Target, the transcription antitermination protein NusB from Gammaproteobacteria: MSKRKLIESRKSARFFLIQALYQWQIAQNSLSEISANLADNPKFSEANSEYFHEALQGITQKRTELNQLLNPFLDRDIENVDPIERSILWLGAYELENQPDIPYKSVINEAVELAKQFGAEGSHRYINGVLDKLAKTIPSRQAENVK

Starting binder, a nanobody: QVQLVESGGGSVQAGGSLRLSCAASGNTDSLYFLGWFRQAPGKEREGVAALMRSGGFAYYADSVKGRFTVSLDNAKNTVYLQMNSLKPEDTALYYCAATTLDGFLSFFRGQRGDYWGQGTQVTVSA

Computed backbone of the complex, before any changes:
């Protein structure tokens, strides 16, 4: 797979991850049920399936850890953040911590784009601010950019 | 250039079910989001349930989670609202809405509705 196709397929996977994470928070459905429902969407074939499933499982298993990482930089308790914004923050934090091959600026830019698609007025600025502060505290990211 | 026509409203007793339909016609290919809003007498219009036209995603108000289901039939350009376990507080005029603008939560909060139907009345008696 070309690098460009990999980037594009991961971008598509992130779009579907926001939908899956939202549904996971509000419904009694299992991850396999959620994934099966999303796979009925013809556009899901464009998504990186391996990345989608790995991230979905990883984020849902690490919910408590991700909340702890994000909490210092939030303006309110994570439980009072809108579930869509929380999903974007979880994915961004997960990628910052667990996907060192993705440049941190790319992680933040993709989270901002998701916030523009899914969020409300101002969501993208809020998410950018939170994830930028978080990125500066992650040791593996500090050598990448400290300016 | 988009027209939305609701149907399926009516009167039911508490605990009952109704299914609302919203037929979209005109230049519907540009729609990003579709959804249902409601307005009870003396209250502000509120989002009830909405989805992305691309599919797979449905968002609900807390007061209706687990009881209402929104769905879309792309072939018919029709969005549905299945309402189960109805309560008297669900009594309202229900509107279908749609938008060509991005920002899903802005749409759900009523900030981006380009097109609105005339509404269909739902009355739930105790």
């Amino acid at each position: 797979m070309s690098k460009r196709k990999l980037i594009e397929s991961r971008k598509s996977a992130r779009f579907f991850l926001i939908q899956a994470l939202y549904q996971w928070q509000i419904a009694q459905n299992s991850l396999s049920e959620i994934s099966a429902n999303l796979a009925d969407n013809p556009k899901f074939s464009e998504a990186n399936s391996e990345y989608f499933h790995e991230a979905l499982q990883g984020i849902t298993q690490k919910r408590t850890e991700l909340n702890q990482l994000l909490n210092p930089f939030l303006d309110r308790d994570i439980e009072n953040v809108d579930p869509i914004e929380r999903s974007i923050l979880w994915l961004g934090a997960y990628e910052l911590e667990n996907q060192p091959d993705i440049p941190y600026k790319s992680v933040i830019n993709e989270a901002v784009e998701l916030a523009k698609q899914f969020g409300a007025e101002g969501s993208h600025r809020y998410i950018n601010g939170v994830l930028d502060k978080l990125a500066k505290t992650i040791p593996s990211r500090q050598a990448e950019n400290v300016k | 250039q988009v027209q939305l026509v609701e149907s399926g409203g009516g009167s039911v007793q508490a605990g009952g079910s109704l299914r609302l339909s919203c037929a979209a016609s005109g230049n519907t290919d540009s729609l990003y989001f579709l959804g249902w809003f409601r307005q009870a007498p003396g209250k502000e219009r509120e989002g009830v349930a909405a989805l992305m036209r691309s599919g797979g995603f449905a968002y609900y108000a807390d007061s209706v989670k687990g009881r209402f289901t929104v769905s879309l039939d792309n072939a018919k350009n029709t969005v549905y609202l299945q309402m189960n376990s109805l309560k008297p507080e669900d009594t309202a005029l229900y509107y279908c809405a749609a938008t060509t603008l991005d920002g899903f939560l802005s749409f759900f909060r009523g900030q981006r509705g380009d097109y609105w139907g005339q509404g269909t009345q739902v009355t739930v008696s105790a």

Every structure and binding effect here is predicted, and none has been measured. Numbering runs sequentially along each chain rather than by an antibody scheme.

The site on NusB is mostly helical, taking in F15, Q19, Y22, I26, I84 and K116 to F118, with loops supplying N41, D82 and G119 to E121. From the binder's CDR2, M52, F57 and Y59 lie against the helices, while S54 reaches target N41. In CDR3, binder G103 to L105 form main-chain hydrogen bonds with target K116 to G119, and binder R109 makes a salt bridge with target D82. Each candidate carries mutations in the parent sequence, meaning the best binder so far.

Following Y59D/G103Y, the complex shows impaired binding in the prediction. In the parent, Y59 rests against target Y22 and I84 and hydrogen-bonds to D82, while G103 pairs with the backbone of target K116 and Q117. The candidate cannot be placed reliably. An aspartate might repel target D82 and a tyrosine might crowd the backbone pairing, but the two effects cannot be separated.

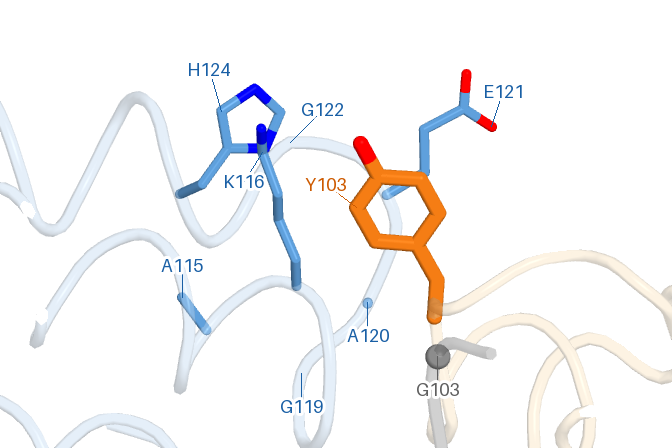
G103Y near target K116, G119 and E121, with the old side chain gray, the new one orange and target residues blue. Dashes in these pictures mark polar contacts in a single prediction; the text counts only contacts that most of the models share.

Predicted binding under M52L is improved. The CDR2 methionine contacts target F15 and F118; leucine keeps F15 and trades F118 for Q19. A shorter, less flexible hydrophobic side chain may settle more cheaply against the helix. This candidate becomes the parent sequence.

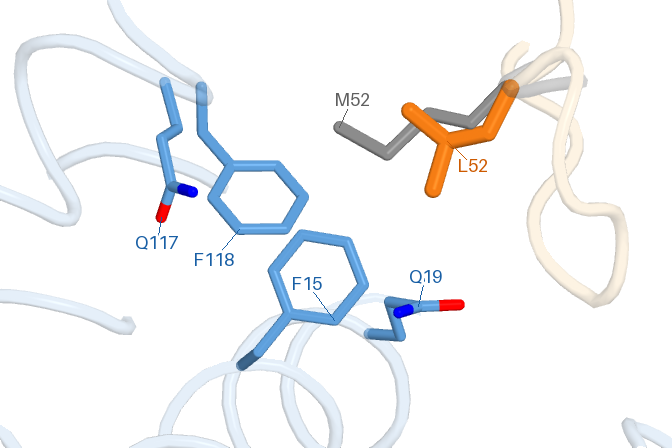
M52L beside target F15, Q19 and F118.

Next is G55R, and the result is modelled as a far looser binder than the parent. This CDR2 glycine only grazes target Q19 and N41, yet with arginine no dependable binding mode emerges. The loop may need glycine's backbone freedom, or may lack room for a long, charged side chain.

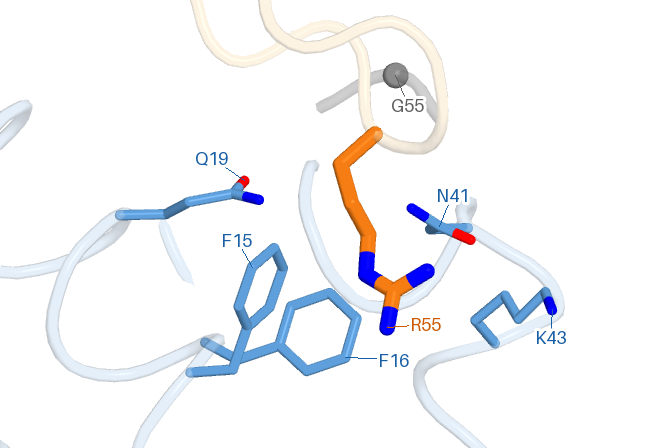
G55R near target Q19, N41 and K43.

In the S106E variant, the computed association is weaker than in the parent. Both residues hydrogen-bond from CDR3 to the backbone of target E121. Glutamate adds contact with target A120 and E121, but loses serine's main-chain bond to target G119 and brings its negative charge close to that of E121. Repulsion and the lost bond probably outweigh the added contact.

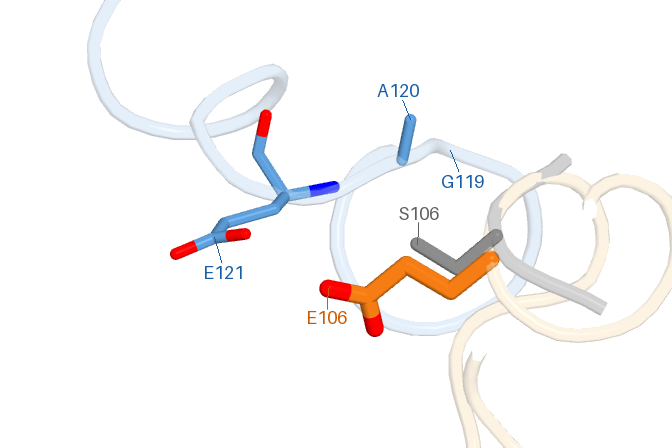
S106E beside target G119, A120 and E121.

Following L105I, the complex shows severely impaired predicted binding. The CDR3 leucine nestles among target D82, I84, G119 and A120, its main chain bonded to target F118 and G119. The isoleucine candidate has no trustworthy placement. The two residues are the same size, so shape is the likely problem, with a branch now right beside the paired backbone.

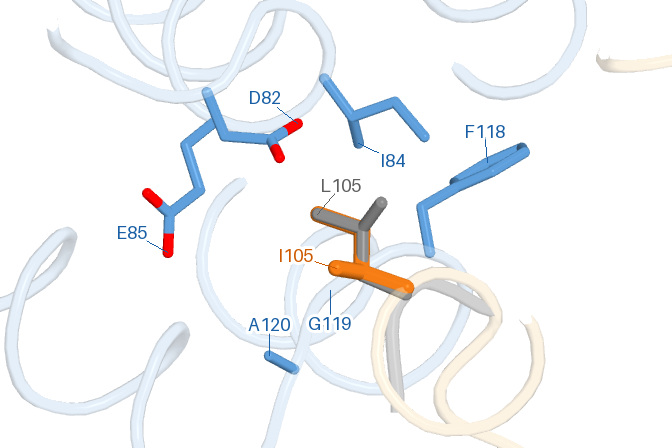
L105I among target D82, I84, G119 and A120.

Binding under L52M/G103M is predicted to be greatly impaired. With the pose uncertain, we cannot follow L52's contacts with target F15 and Q19, or G103's bonds to target K116 and Q117. However, L52M merely restores the starting residue, which supported a defined interface. That points to G103M, perhaps because the closely paired backbones leave no space for a side chain.

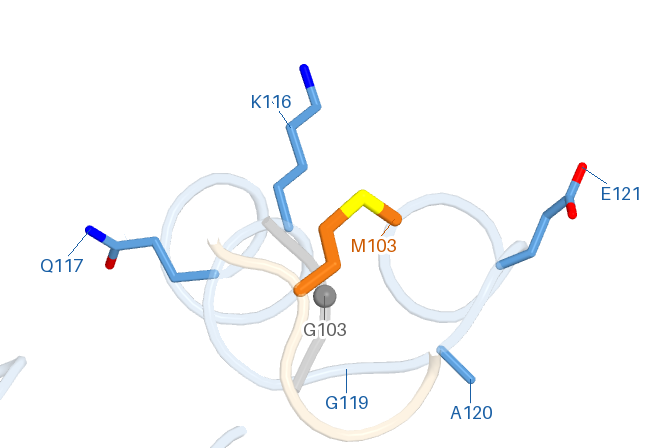
G103M, laid onto the parent's pose, near target K116, Q117 and G119.

The next candidate, D102E/F104L, is predicted to be a much tighter binder than the parent. In CDR3, position 102 still leans on target Q117, and leucine at 104 meets target I84 and F118 as phenylalanine did. It keeps the main-chain bond to target Q117 but loses the one to G119, and binder S54 loses its backbone bond to target N41. These contacts do not explain the gain. Leucine may fit the hydrophobic patch more comfortably, but neither mutation is tested alone. Both pass into the parent sequence.

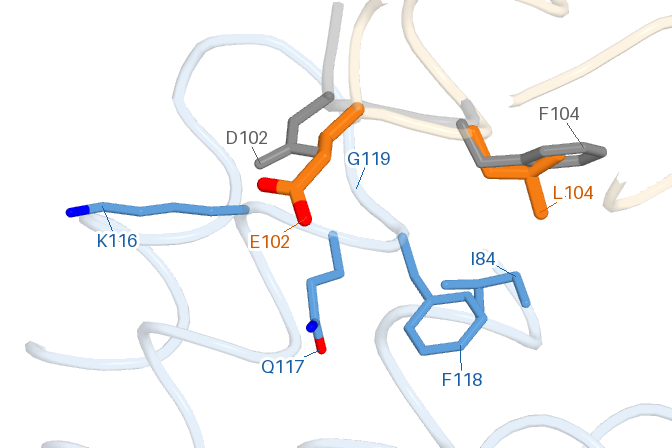
D102E/F104L beside target I84, Q117 and F118.

In the G103N/R109Y variant, the modelled interaction is far weaker than in the parent. By now R109 in CDR3 only brushes target D82 and A120, whereas G103 still pairs with target K116 and Q117. No reliable complex is obtained. Losing the glycine is the likelier cause, though the tyrosine may contribute.

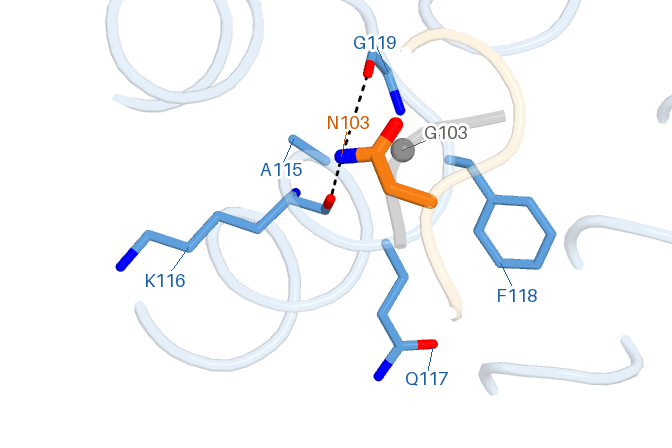
G103N near target K116, Q117 and F118.

Following S54Q/Y59F, the complex is expected to show impaired binding. Glutamine at 54 replaces serine's hydrogen bond to target N41 with a backbone one and reaches target K43. Phenylalanine at 59 stays against target Y22 and I84 but, lacking the hydroxyl, loses the hydrogen bond to D82. Binder R109 also gains contact with target A120. The missing hydroxyl is a plausible cost, though it is not isolated.

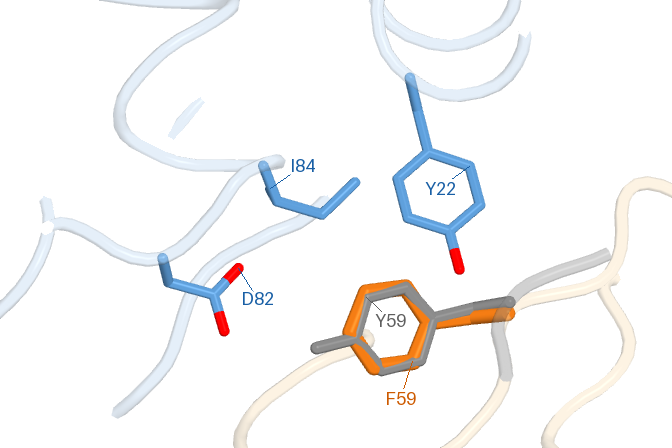
Y59F beside target Y22, D82 and I84.

Computed binding under G103A/L105F is sharply impaired. Both parent residues pair with the target backbone between K116 and G119, and L105 also fits against target D82, I84 and A120. The candidate's orientation is too uncertain to read contacts from. Added bulk at either position could pry the backbones apart.

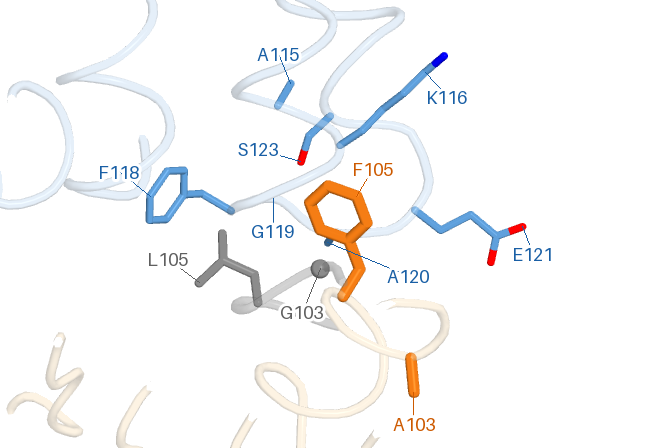
G103A/L105F, laid onto the parent's pose, near target K116, F118 and A120.

Turning to F33Y, we get a binder predicted to be looser than the parent. This CDR1 phenylalanine makes only glancing contact with target Q117, and tyrosine adds a hydrogen bond to that residue's backbone. The contacts do not account for the decline; possibly the bond fails to repay the cost of stripping water from the hydroxyl.

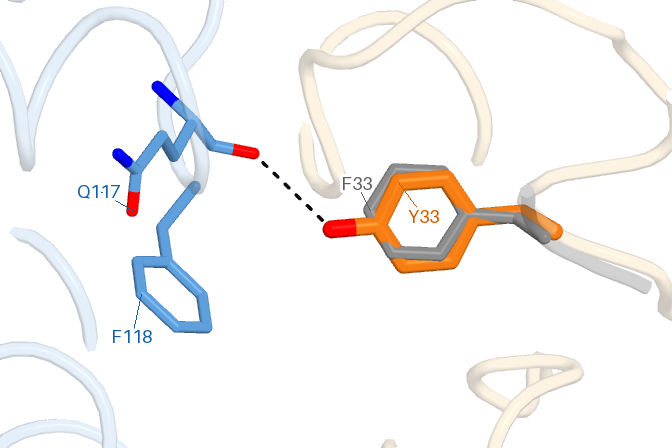
F33Y near target Q117 and F118.

In the S54E variant, the predicted hold on the target is much stronger than in the parent. Glutamate gives up serine's hydrogen bond to target N41 and lies against target K43. Charge complementarity is a reasonable inference, although no salt bridge appears. Neutral glutamine also reached this lysine in a candidate that fared worse, but Y59F clouds that comparison. S54E joins the parent sequence.

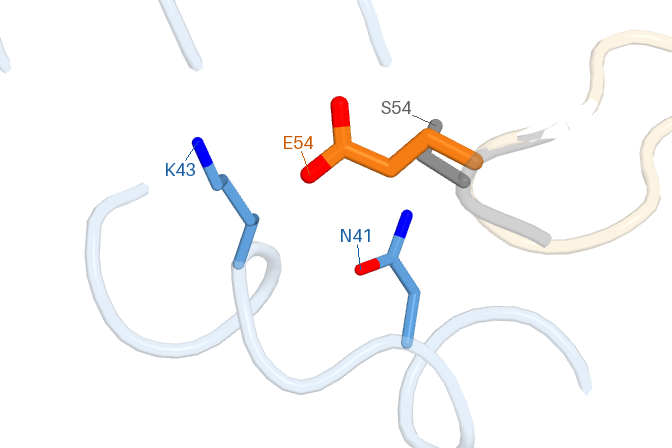
S54E beside target N41 and K43.

Following Y32L, the complex shows essentially unchanged predicted binding. The CDR1 tyrosine just skims target F15, and leucine makes no persistent contact, as suits a peripheral position. Binder L104 loses contact with target I84, and binder L105 with target E85, at no evident cost. The parent keeps Y32.

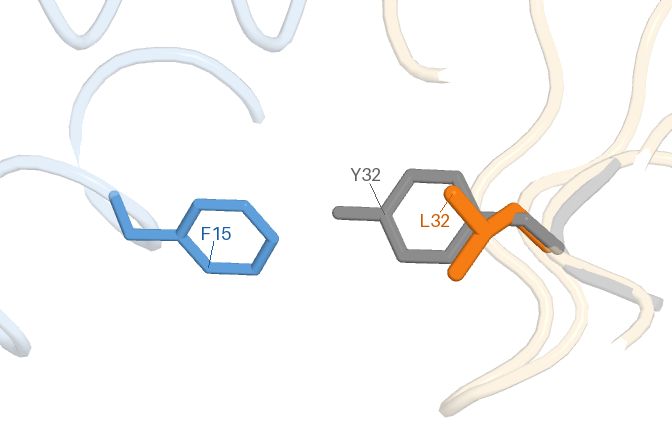
Y32L near target F15.

Binding under L105Q is heavily impaired in the model. Glutamine retains the main-chain bonds to target F118 and G119 and adds hydrogen bonds to target D82 and the A120 backbone. It loses leucine's close packing with target D82 and E85, however. Binder Y59 and L104 also lose packing against target D82 and I84 respectively, while binder F57 picks up target Q23. Extra polar bonds apparently cannot replace a well-fitted hydrophobic side chain here.

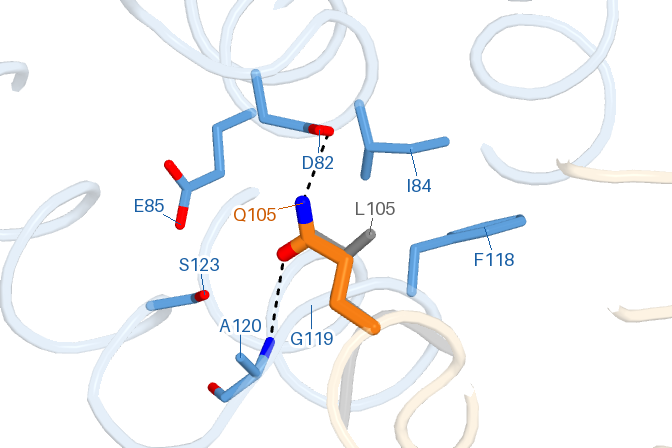
L105Q among target D82, I84, E85 and A120.

With F57I, the candidate is expected to be a far looser binder than the parent. The CDR2 phenylalanine spans target Q19, Y22 and I84. Isoleucine keeps Q19 and Y22 but loses I84, as does binder L104. New backbone hydrogen bonds, from binder I57 to target Q19 and binder G56 to target Q23, do not compensate. The ring's reach seems necessary to complete the hydrophobic cluster around target I84.

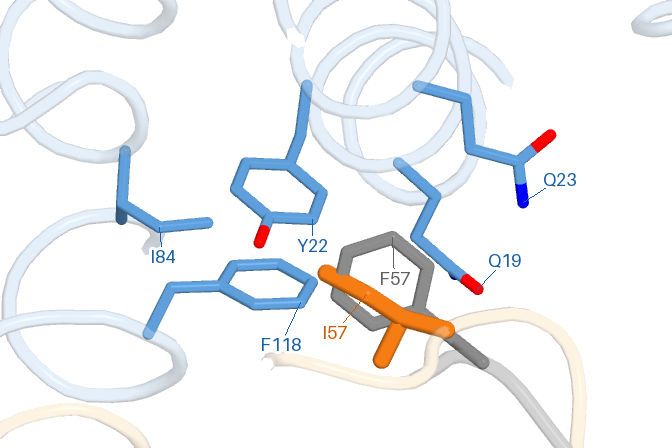
F57I beside target Q19, Y22, Q23 and I84.

The best design overall carries M52L/S54E/D102E/L104 in place of the starting residues, the last of these from F104L. Its interface is confidently modelled, and it is predicted to bind far better than the starting nanobody.

Final sequence: QVQLVESGGGSVQAGGSLRLSCAASGNTDSLYFLGWFRQAPGKEREGVAALLREGGFAYYADSVKGRFTVSLDNAKNTVYLQMNSLKPEDTALYYCAATTLEGLLSFFRGQRGDYWGQGTQVTVSA

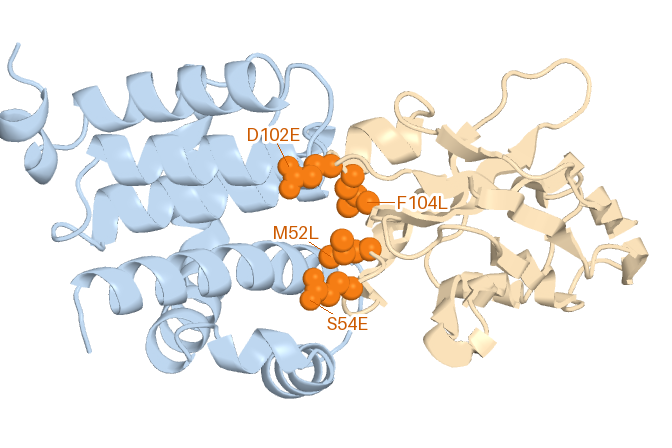
The final complex, with the target pale blue, the binder pale orange and side chains that differ from the start as orange spheres.

The predictions favor a binder that pairs its CDR3 backbone with target K116 to G119 and surrounds target I84 with hydrophobic side chains. In CDR3 that means glycine at 103, leucine at 105 and serine at 106, with E102 and L104 supported as a pair. In CDR2 they favor leucine at 52 against target F15, glutamate at 54 beside target K43, glycine at 55, and phenylalanine at 57 bridging target Y22 and I84. Tyrosine at 59 is probably worth keeping for its hydrogen bond to target D82.

On the binder, they argue against adding side chains at 55 or 103, placing an acid at 106 beside target E121, using a β-branched or polar residue at 105, and removing the ring at 57. At this site, predicted binding appears to follow shape and charge more closely than added hydrogen bonds.